# Changes to a minibinder against RNA 2',3'-cyclic phosphodiesterase

The target was RNA 2',3'-cyclic phosphodiesterase from a Clostridiaceae bacterium.

Target sequence: MRLFTAILFNDEVKDKLEKIKNTVRAYAIKGNFTLKNNLHLTLVFLGEVEQCDVDSIVKALDKVEYNKFDMTLNRLGKFSRRDGDILWLGMDKENSDLARLRKLVYRELGKLGFHQDKFTPHITLGRRVVLKEDLDSIQTNEISTRVDRISLMLSERVDNVLTYTEIYSKNLH

Starting binder sequence: QLSNREIREILRLRLAGIRFFSPEDQRIFRRMVRRVEAGIDGEGLGDPEDPSYESILFLFEFAEEFFNRKWREVQ

Predicted complex (target, then binder):
């Protein structure tokens, strides 16, 4: 099973994210843009996991205790790759609540051998993207959202469509 | 600097040594090895933060640190 932990968004926020994605896509010569239902903010990527280990991961997530908080998504960014860019929406300033929440999740999952060397909070809008304009010339509205749970996600292809399914969630206080 | 082939070779040798670890520690180490191998193969990563060669070395270093710590515990 291919697993990751993430923050998910409600339909209203996903609609706003979709509009930003479509604004960016209008400047793209090419790219593979994220399906609306696949928009998420990854906390810790787990990779390929045996079914028998899922219970241990769930128990680790259950140890995470944190309050609900707000975050603002207001910065377009990219990670440059040889075959095109990974375009994303993130934040221009560190959100201290998000950083602390991720640290707690990473600590508990790290005990199980799940390590990841970097955390740059971001929502992937597209991969292998080539823009015809500078990213800085693209204006977008900011999005505010409330973080009220963390989710364990299954990544699979259903009829050759990349599909993310929430298999567990832990509510924040 | 270690190549991906050398990393796989070292981890194969480490896997022979984990038979002395607890069943839980053996499972944890095998999981760490699978994550390094997935990074080398480019298959285990759906995240835009996908491990580069540099990130593969980071994951490998964590696996080595875990092994060495547990190895000392069973001496």
């Amino acid at each position: 099973m291919r697993l990751f932990t993430a923050i998910l968004f409600n339909d209203e926020v996903k609609d706003k994210l979709e509009k930003i994605k479509n604004t960016v896509r209008a400047y793209a010569i090419k790219g593979n843009f994220t399906l609306k239902n696949n928009l998420h903010l990854t906390l810790v990527f787990l990779g390929e996991v045996e079914q028998c280990d899922v219970d241990s991961i769930v128990k680790a997530l259950d140890k995470v205790e944190y309050n609900k908080f707000d975050m603002t998504l207001n910065r377009l960014g990219k990670f440059s790759r040889r075959d095109g860019d990974i375009l994303w929406l993130g934040m221009d300033k560190e959100n201290s609540d998000l950083a602390r929440l991720r640290k707690l999740v990473y600590r508990e999952l790290g005990k199980l051998g799940f390590h990841q060397d970097k955390f740059t909070p971001h929502i992937t809008l597209g991969r292998r993207v080539v823009l015809k304009e500078d990213l800085d010339s693209i204006q977008t509205n900011e999005i505010s959202t409330r973080v009220d749970r963390i989710s364990l996600m299954l990544s699979e292809r259903v009829d050759n469509v990349l599909t993310y399914t929430e298999i567990y969630s832990k509510n924040l206080h | 600097q270690l190549s991906n082939r050398e990393i796989r070779e070292i981890l194969r040798l480490r896997l022979a040594g984990i038979r002395f670890f607890s069943p839980e520690d053996q499972r944890i180490f095998r999981r760490m090895v699978r994550r390094v191998e997935a990074g080398i193969d480019g298959e285990g990563l759906g995240d835009p933060e996908d491990p580069s060669y540099e990130s593969i070395l980071f994951l490998f270093e964590f696996a080595e640190e875990f092994f060495n710590r547990k190895w000392r515990e069973v001496q």

All structures, gains, losses and neutral results described here were computed rather than measured.

## P to D at position 48

Changing P to D at binder position 48 was predicted to strengthen binding. The loop proline had offered a backbone hydrogen bond to target R81. Aspartate kept it, settled against F79, I86 and H122, hydrogen-bonded to H122 and T124, and formed a salt bridge with R127. This basic, donor-rich site probably suited a carboxylate. The variant became the current lead.

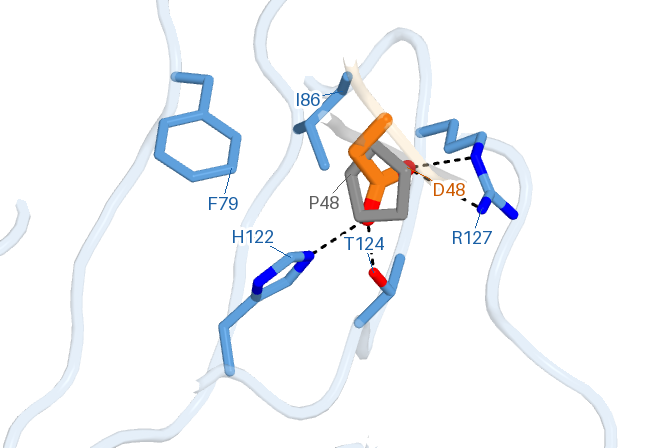
P (gray) to D (orange) at position 48, with target F79, I86, H122, T124 and R127 in blue. The close-ups each come from a single predicted structure, whose polar contacts are dashed; the text follows the consensus of the predictions, so the two can differ.

## L to H at position 59

L to H at position 59 left computed binding about the same. In helix 3, leucine had rested on target H115, whereas histidine only grazed H115, Q116 and D117. Contacts elsewhere were both gained and lost, perhaps offsetting each other. The current lead stayed.

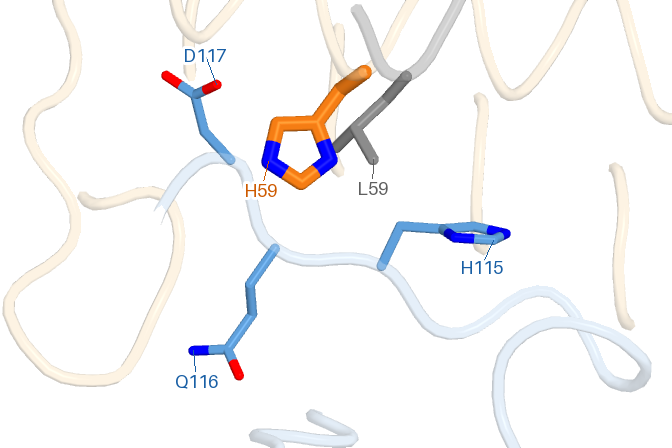
L to H at position 59, with target H115, Q116 and D117.

## F to W at position 58

F to W at position 58 came out behind in the prediction and was dropped. Phenylalanine in helix 3 had lain against target Q116 and D117, and tryptophan reached H115 as well. The contacts did not explain the setback.

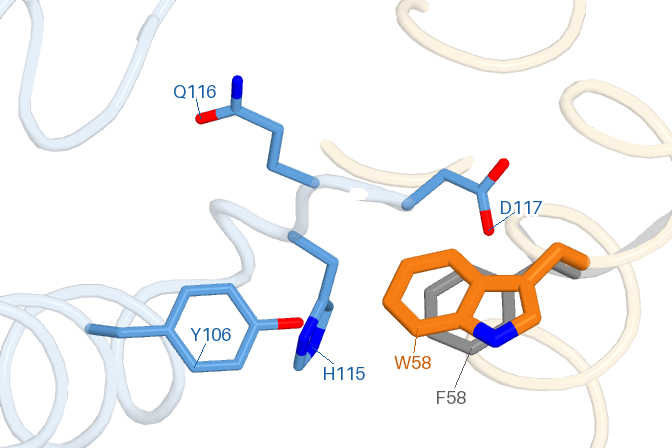
F to W at position 58, with target Y106, H115, Q116 and D117.

## I to L at position 28 and M to F at position 32

Together, I to L at position 28 and M to F at position 32 were computed to be highly unfavorable. The original helix 2 residues had touched target L112 and G113, respectively, but the variant could not be placed reliably on the target. Neither change could be blamed alone, and neither was kept.

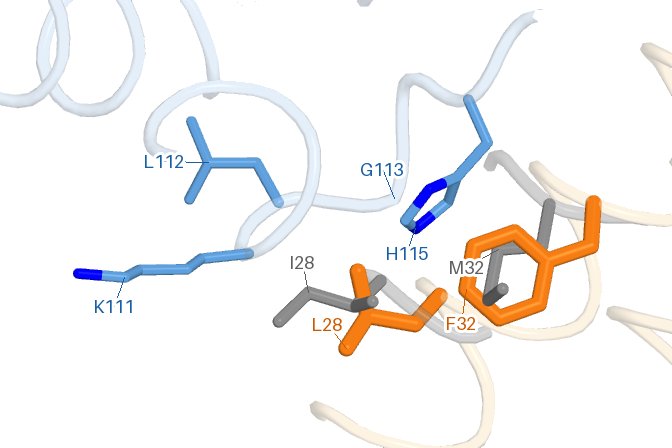
I to L at position 28 and M to F at position 32, with target K111, L112, G113 and H115.

## L to Y at position 45

The prediction was essentially unmoved by L to Y at position 45. Either loop residue only brushed target F45. Although binder R35 and D47 gained hydrogen bonds, the variant did not displace the current lead.

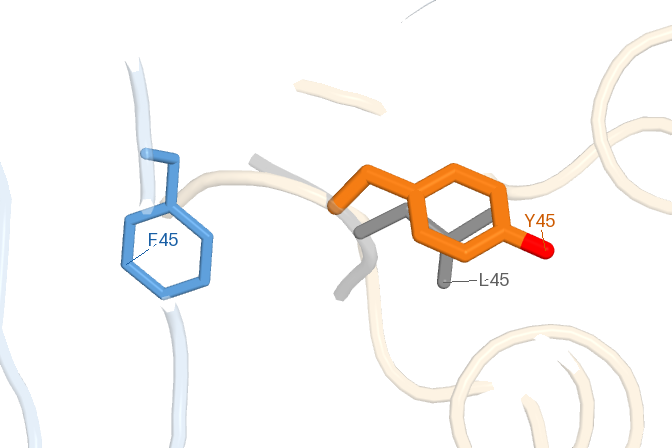
L to Y at position 45, with target F45.

## I to M at position 28

With I to M at position 28, computed binding went down sharply. Isoleucine had leaned on target L112, while methionine yielded no dependable bound arrangement. Since the leucine-containing variant had behaved similarly, isoleucine's beta-branched shape may have mattered more than hydrophobicity alone. It was retained.

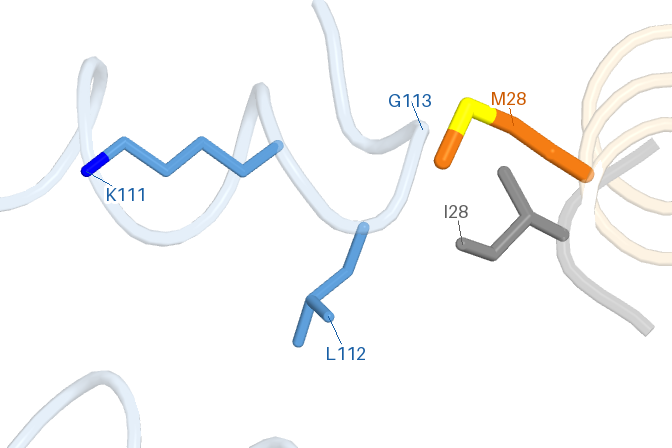
I to M at position 28, with target K111, L112 and G113.

## G to H at position 39, D to E at position 50 and L to H at position 59

The variant combining G to H at position 39, D to E at position 50 and L to H at position 59 came out far ahead in the prediction and became the current lead. Position 39 had no lasting target contact before or after. Position 50 gave up a salt bridge with target R81, and position 59 loosened against target H115.

The binder also shifted, bringing its R27 against target E50 and C52 and its R35 against target F45, while its I28 left target L112. This repositioning may have supplied the gain, but no single change could be credited.

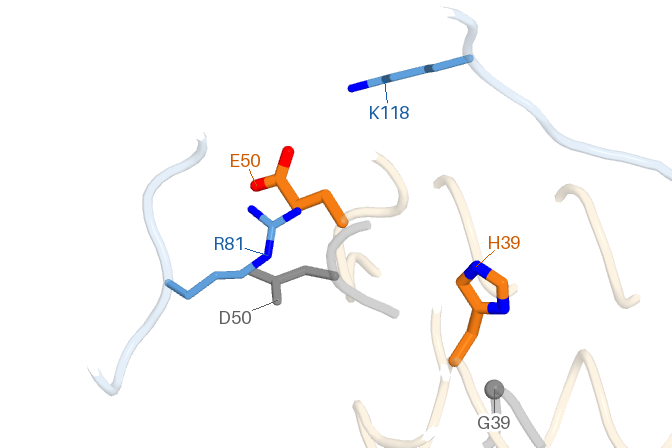
D to E at position 50 and G to H at position 39, with target R81 and K118.

## G to A at position 46 and F to L at position 62

G to A at position 46 with F to L at position 62 was computed to be favorable, and both were carried forward. Alanine's added methyl group plausibly explained the closer contact with target F45, which glycine had only skimmed. Leucine preserved phenylalanine's contact with target H115. Binder I28 returned to target L112, binder H59 settled on H115, and binder E49 hydrogen-bonded to target Q116. The contributions of the changes were not separable.

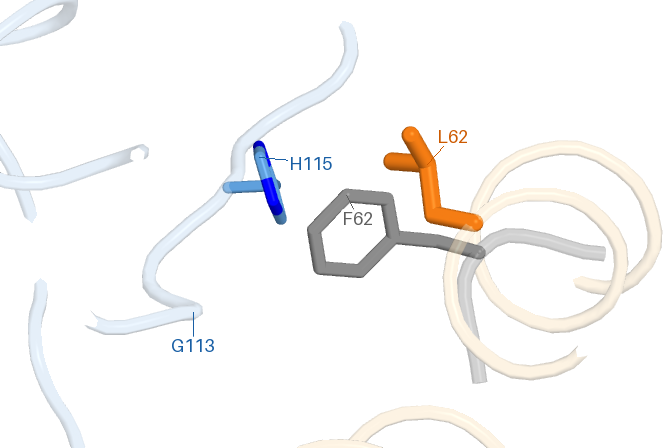
F to L at position 62, with target G113 and H115.

## L to E at position 45

L to E at position 45 was predicted to weaken binding greatly and was discarded. Leucine had lightly touched target R2 and F45, and glutamate was similarly loose near F45, H115 and Q116. Binder D47, however, lost contacts with target R81 and I86, which passed to binder D48. An extra charge may have rearranged this already acidic loop.

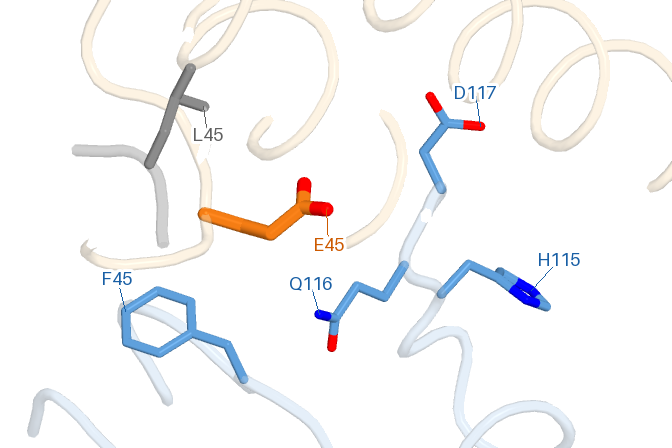
L to E at position 45, with target F45, H115, Q116 and D117.

## L to F at position 45

Computed binding went down with L to F at position 45, so leucine stayed. The ring made only glancing contact with target F45, as leucine had, while binder R27 came away from target E50, C52 and D53. Tyrosine had been neutral in an earlier lead, so the cost probably reflected these distant losses more than ring size itself.

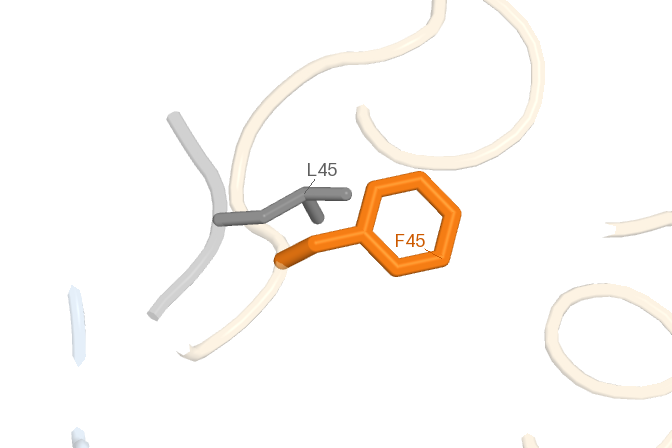
L to F at position 45, with no target residue near enough to show.

## R to K at position 35 and L to S at position 62

Pairing R to K at position 35 with L to S at position 62 was expected to hurt, and neither was adopted. Lysine kept the charge but lost arginine's close fit against target F45, possibly for want of a flat guanidinium group. Serine still met target H115, though with less nonpolar surface than leucine. Either could have been responsible.

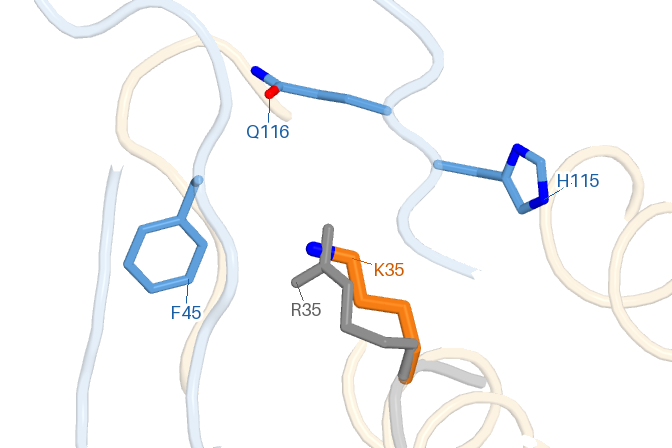
R to K at position 35, with target F45, H115 and Q116.

## P to E at position 23

P to E at position 23 was computed to be neutral, leaving the current lead in place. Neither residue at this helix 2 position engaged the target consistently, which likely explained the indifference.

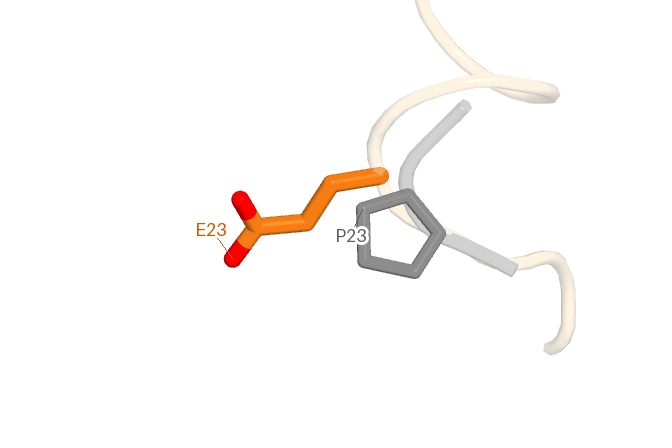
P to E at position 23, with no target residue near enough to show.

## R to K at position 34 and H to I at position 59

R to K at position 34 plus H to I at position 59 fell far behind in the prediction and was set aside. Lysine lost arginine's faint contact with target E48, while isoleucine, like histidine, rested on target H115. These modest differences hardly explained the drop. Disruption elsewhere may have contributed, as binder R35 left target F45 and binder E49 approached the like-charged target D117.

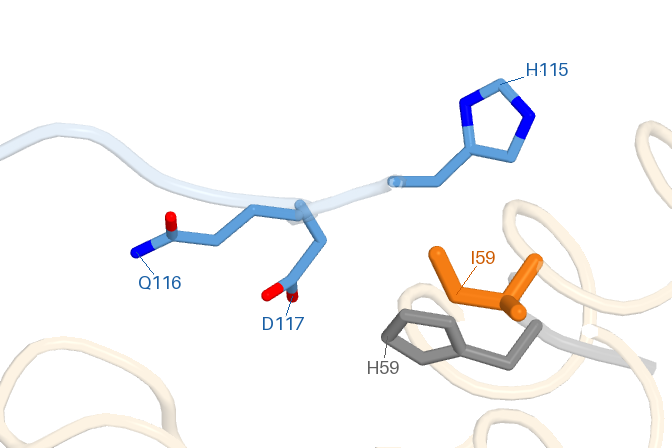
H to I at position 59, with target H115, Q116 and D117.

## E to M at position 50

E to M at position 50 was predicted to weaken binding, and glutamate was kept. Both side chains lay against target R81, but methionine could not complement its positive charge, a possible cost even without a salt bridge. Binder R35 also parted from target F45, and binder E49 lost its hydrogen bond to target Q116.

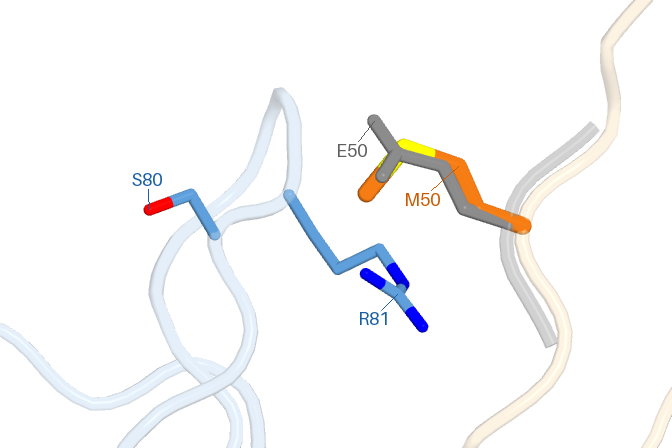
E to M at position 50, with target S80 and R81.

## F to V at position 58

Computed binding dropped steeply after F to V at position 58. Phenylalanine had spread across target H115, Q116 and D117, whereas valine held no persistent contact, apparently being too short to reach. The current lead stood.

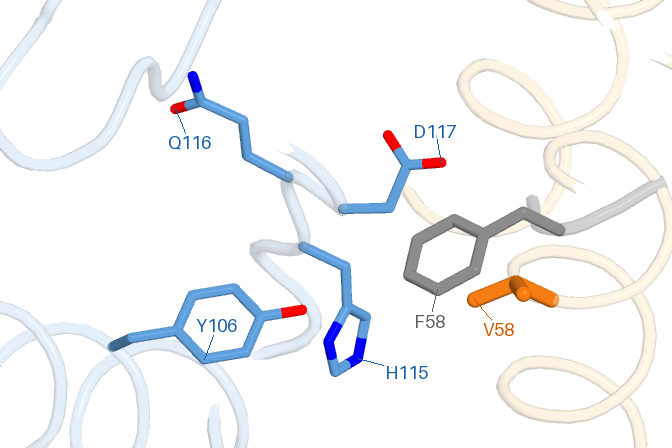
F to V at position 58, with target Y106, H115, Q116 and D117.

## E to D at position 24, D to G at position 48 and F to L at position 58

E to D at position 24, D to G at position 48 and F to L at position 58 were jointly expected to hurt badly, and none was kept. Position 24 went from grazing target S56 to sitting near the like-charged D53. Glycine surrendered aspartate's snug fit against target F79 and H122. Leucine reached target D117 but no longer H115 or Q116. Each was a plausible liability, though none was isolated.

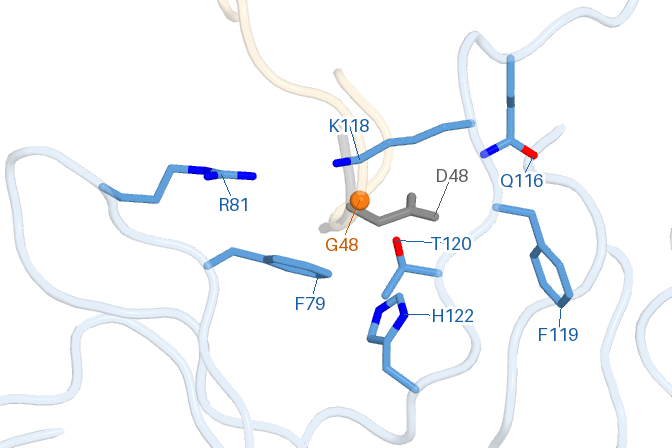
D to G at position 48, with target residues including F79, K118 and H122.

## S to N at position 55

S to N at position 55 was computed to be unfavorable and was not retained. Serine had scarcely reached target D117, while asparagine hydrogen-bonded to it. Meanwhile, binder E49 lost its bond to target Q116 and drew near D117, so repulsion may have outweighed the new bond.

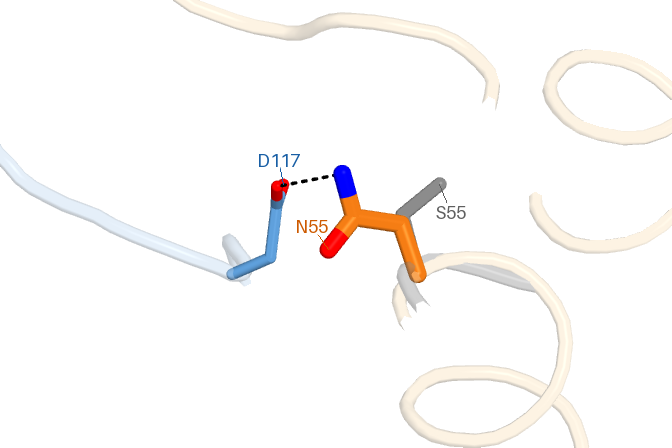
S to N at position 55, with target D117.

## L to V at position 45 and A to E at position 46

The variant with L to V at position 45 and A to E at position 46 came out behind in the prediction. Valine replaced leucine's light contacts with a backbone hydrogen bond to target R2. Glutamate kept alanine's contact with target F45 and hydrogen-bonded to T42. The binder shifted, however, and its R27 left target E50, C52 and D53, perhaps costing more than the loop gained.

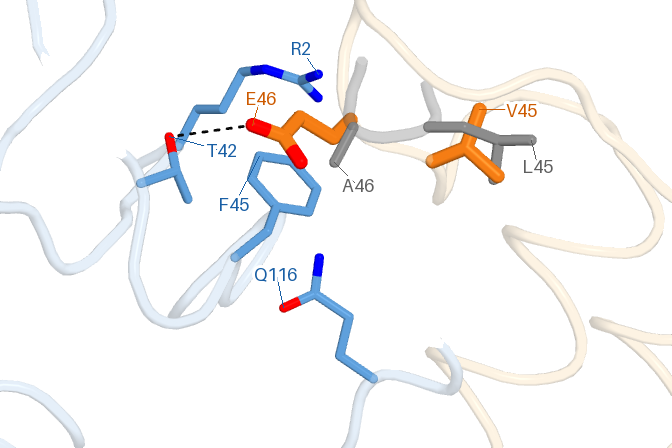
A to E at position 46 and L to V at position 45, with target R2, T42, F45 and Q116.

## The resulting design

The best design carried H39, A46, D48, E50, H59 and L62 as its changed residues. It came out far ahead of the starting binder in the prediction, with a confidently modelled interface.

Final binder sequence: QLSNREIREILRLRLAGIRFFSPEDQRIFRRMVRRVEAHIDGEGLADDEEPSYESILFHFELAEEFFNRKWREVQ

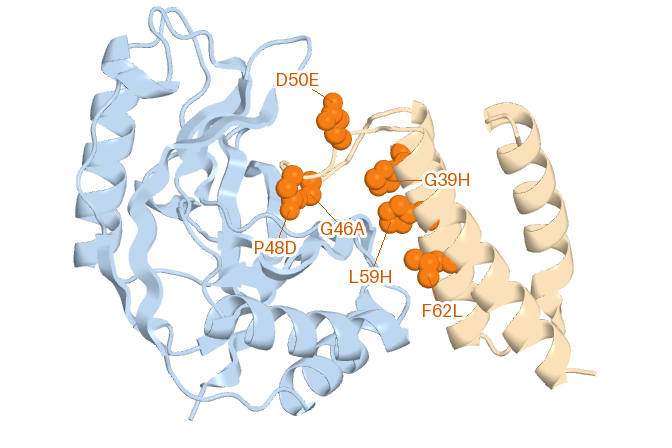
The final complex, with the target pale blue, the binder pale orange and changed side chains as orange spheres.

## What the predictions favored

In helix 2, the predictions favored arginines at positions 27 and 31, paired with target D53, and isoleucine at position 28 against target L112. Binder R35 and the small loop residue A46 met target F45, though neither was varied alone.

The loop did best with acidic residues facing the target's basic site. Aspartate at position 48 was an isolated gain and finished against target F79 and H122, while binder D47 took over the bonds to target T124 and R127. Binder E49 bonded to target Q116, and glutamate at position 50 outperformed methionine beside target R81.

In helix 3, position 58 favored phenylalanine across target H115, Q116 and D117, over both larger tryptophan and smaller valine. Binder H59 and L62 also rested on target H115.

The predictions argued against replacing binder I28 or F58, putting glutamate at position 45, or, more tentatively, bringing acids near target D53 or D117. A new local hydrogen bond was no assurance of a predicted gain when established contacts were lost elsewhere.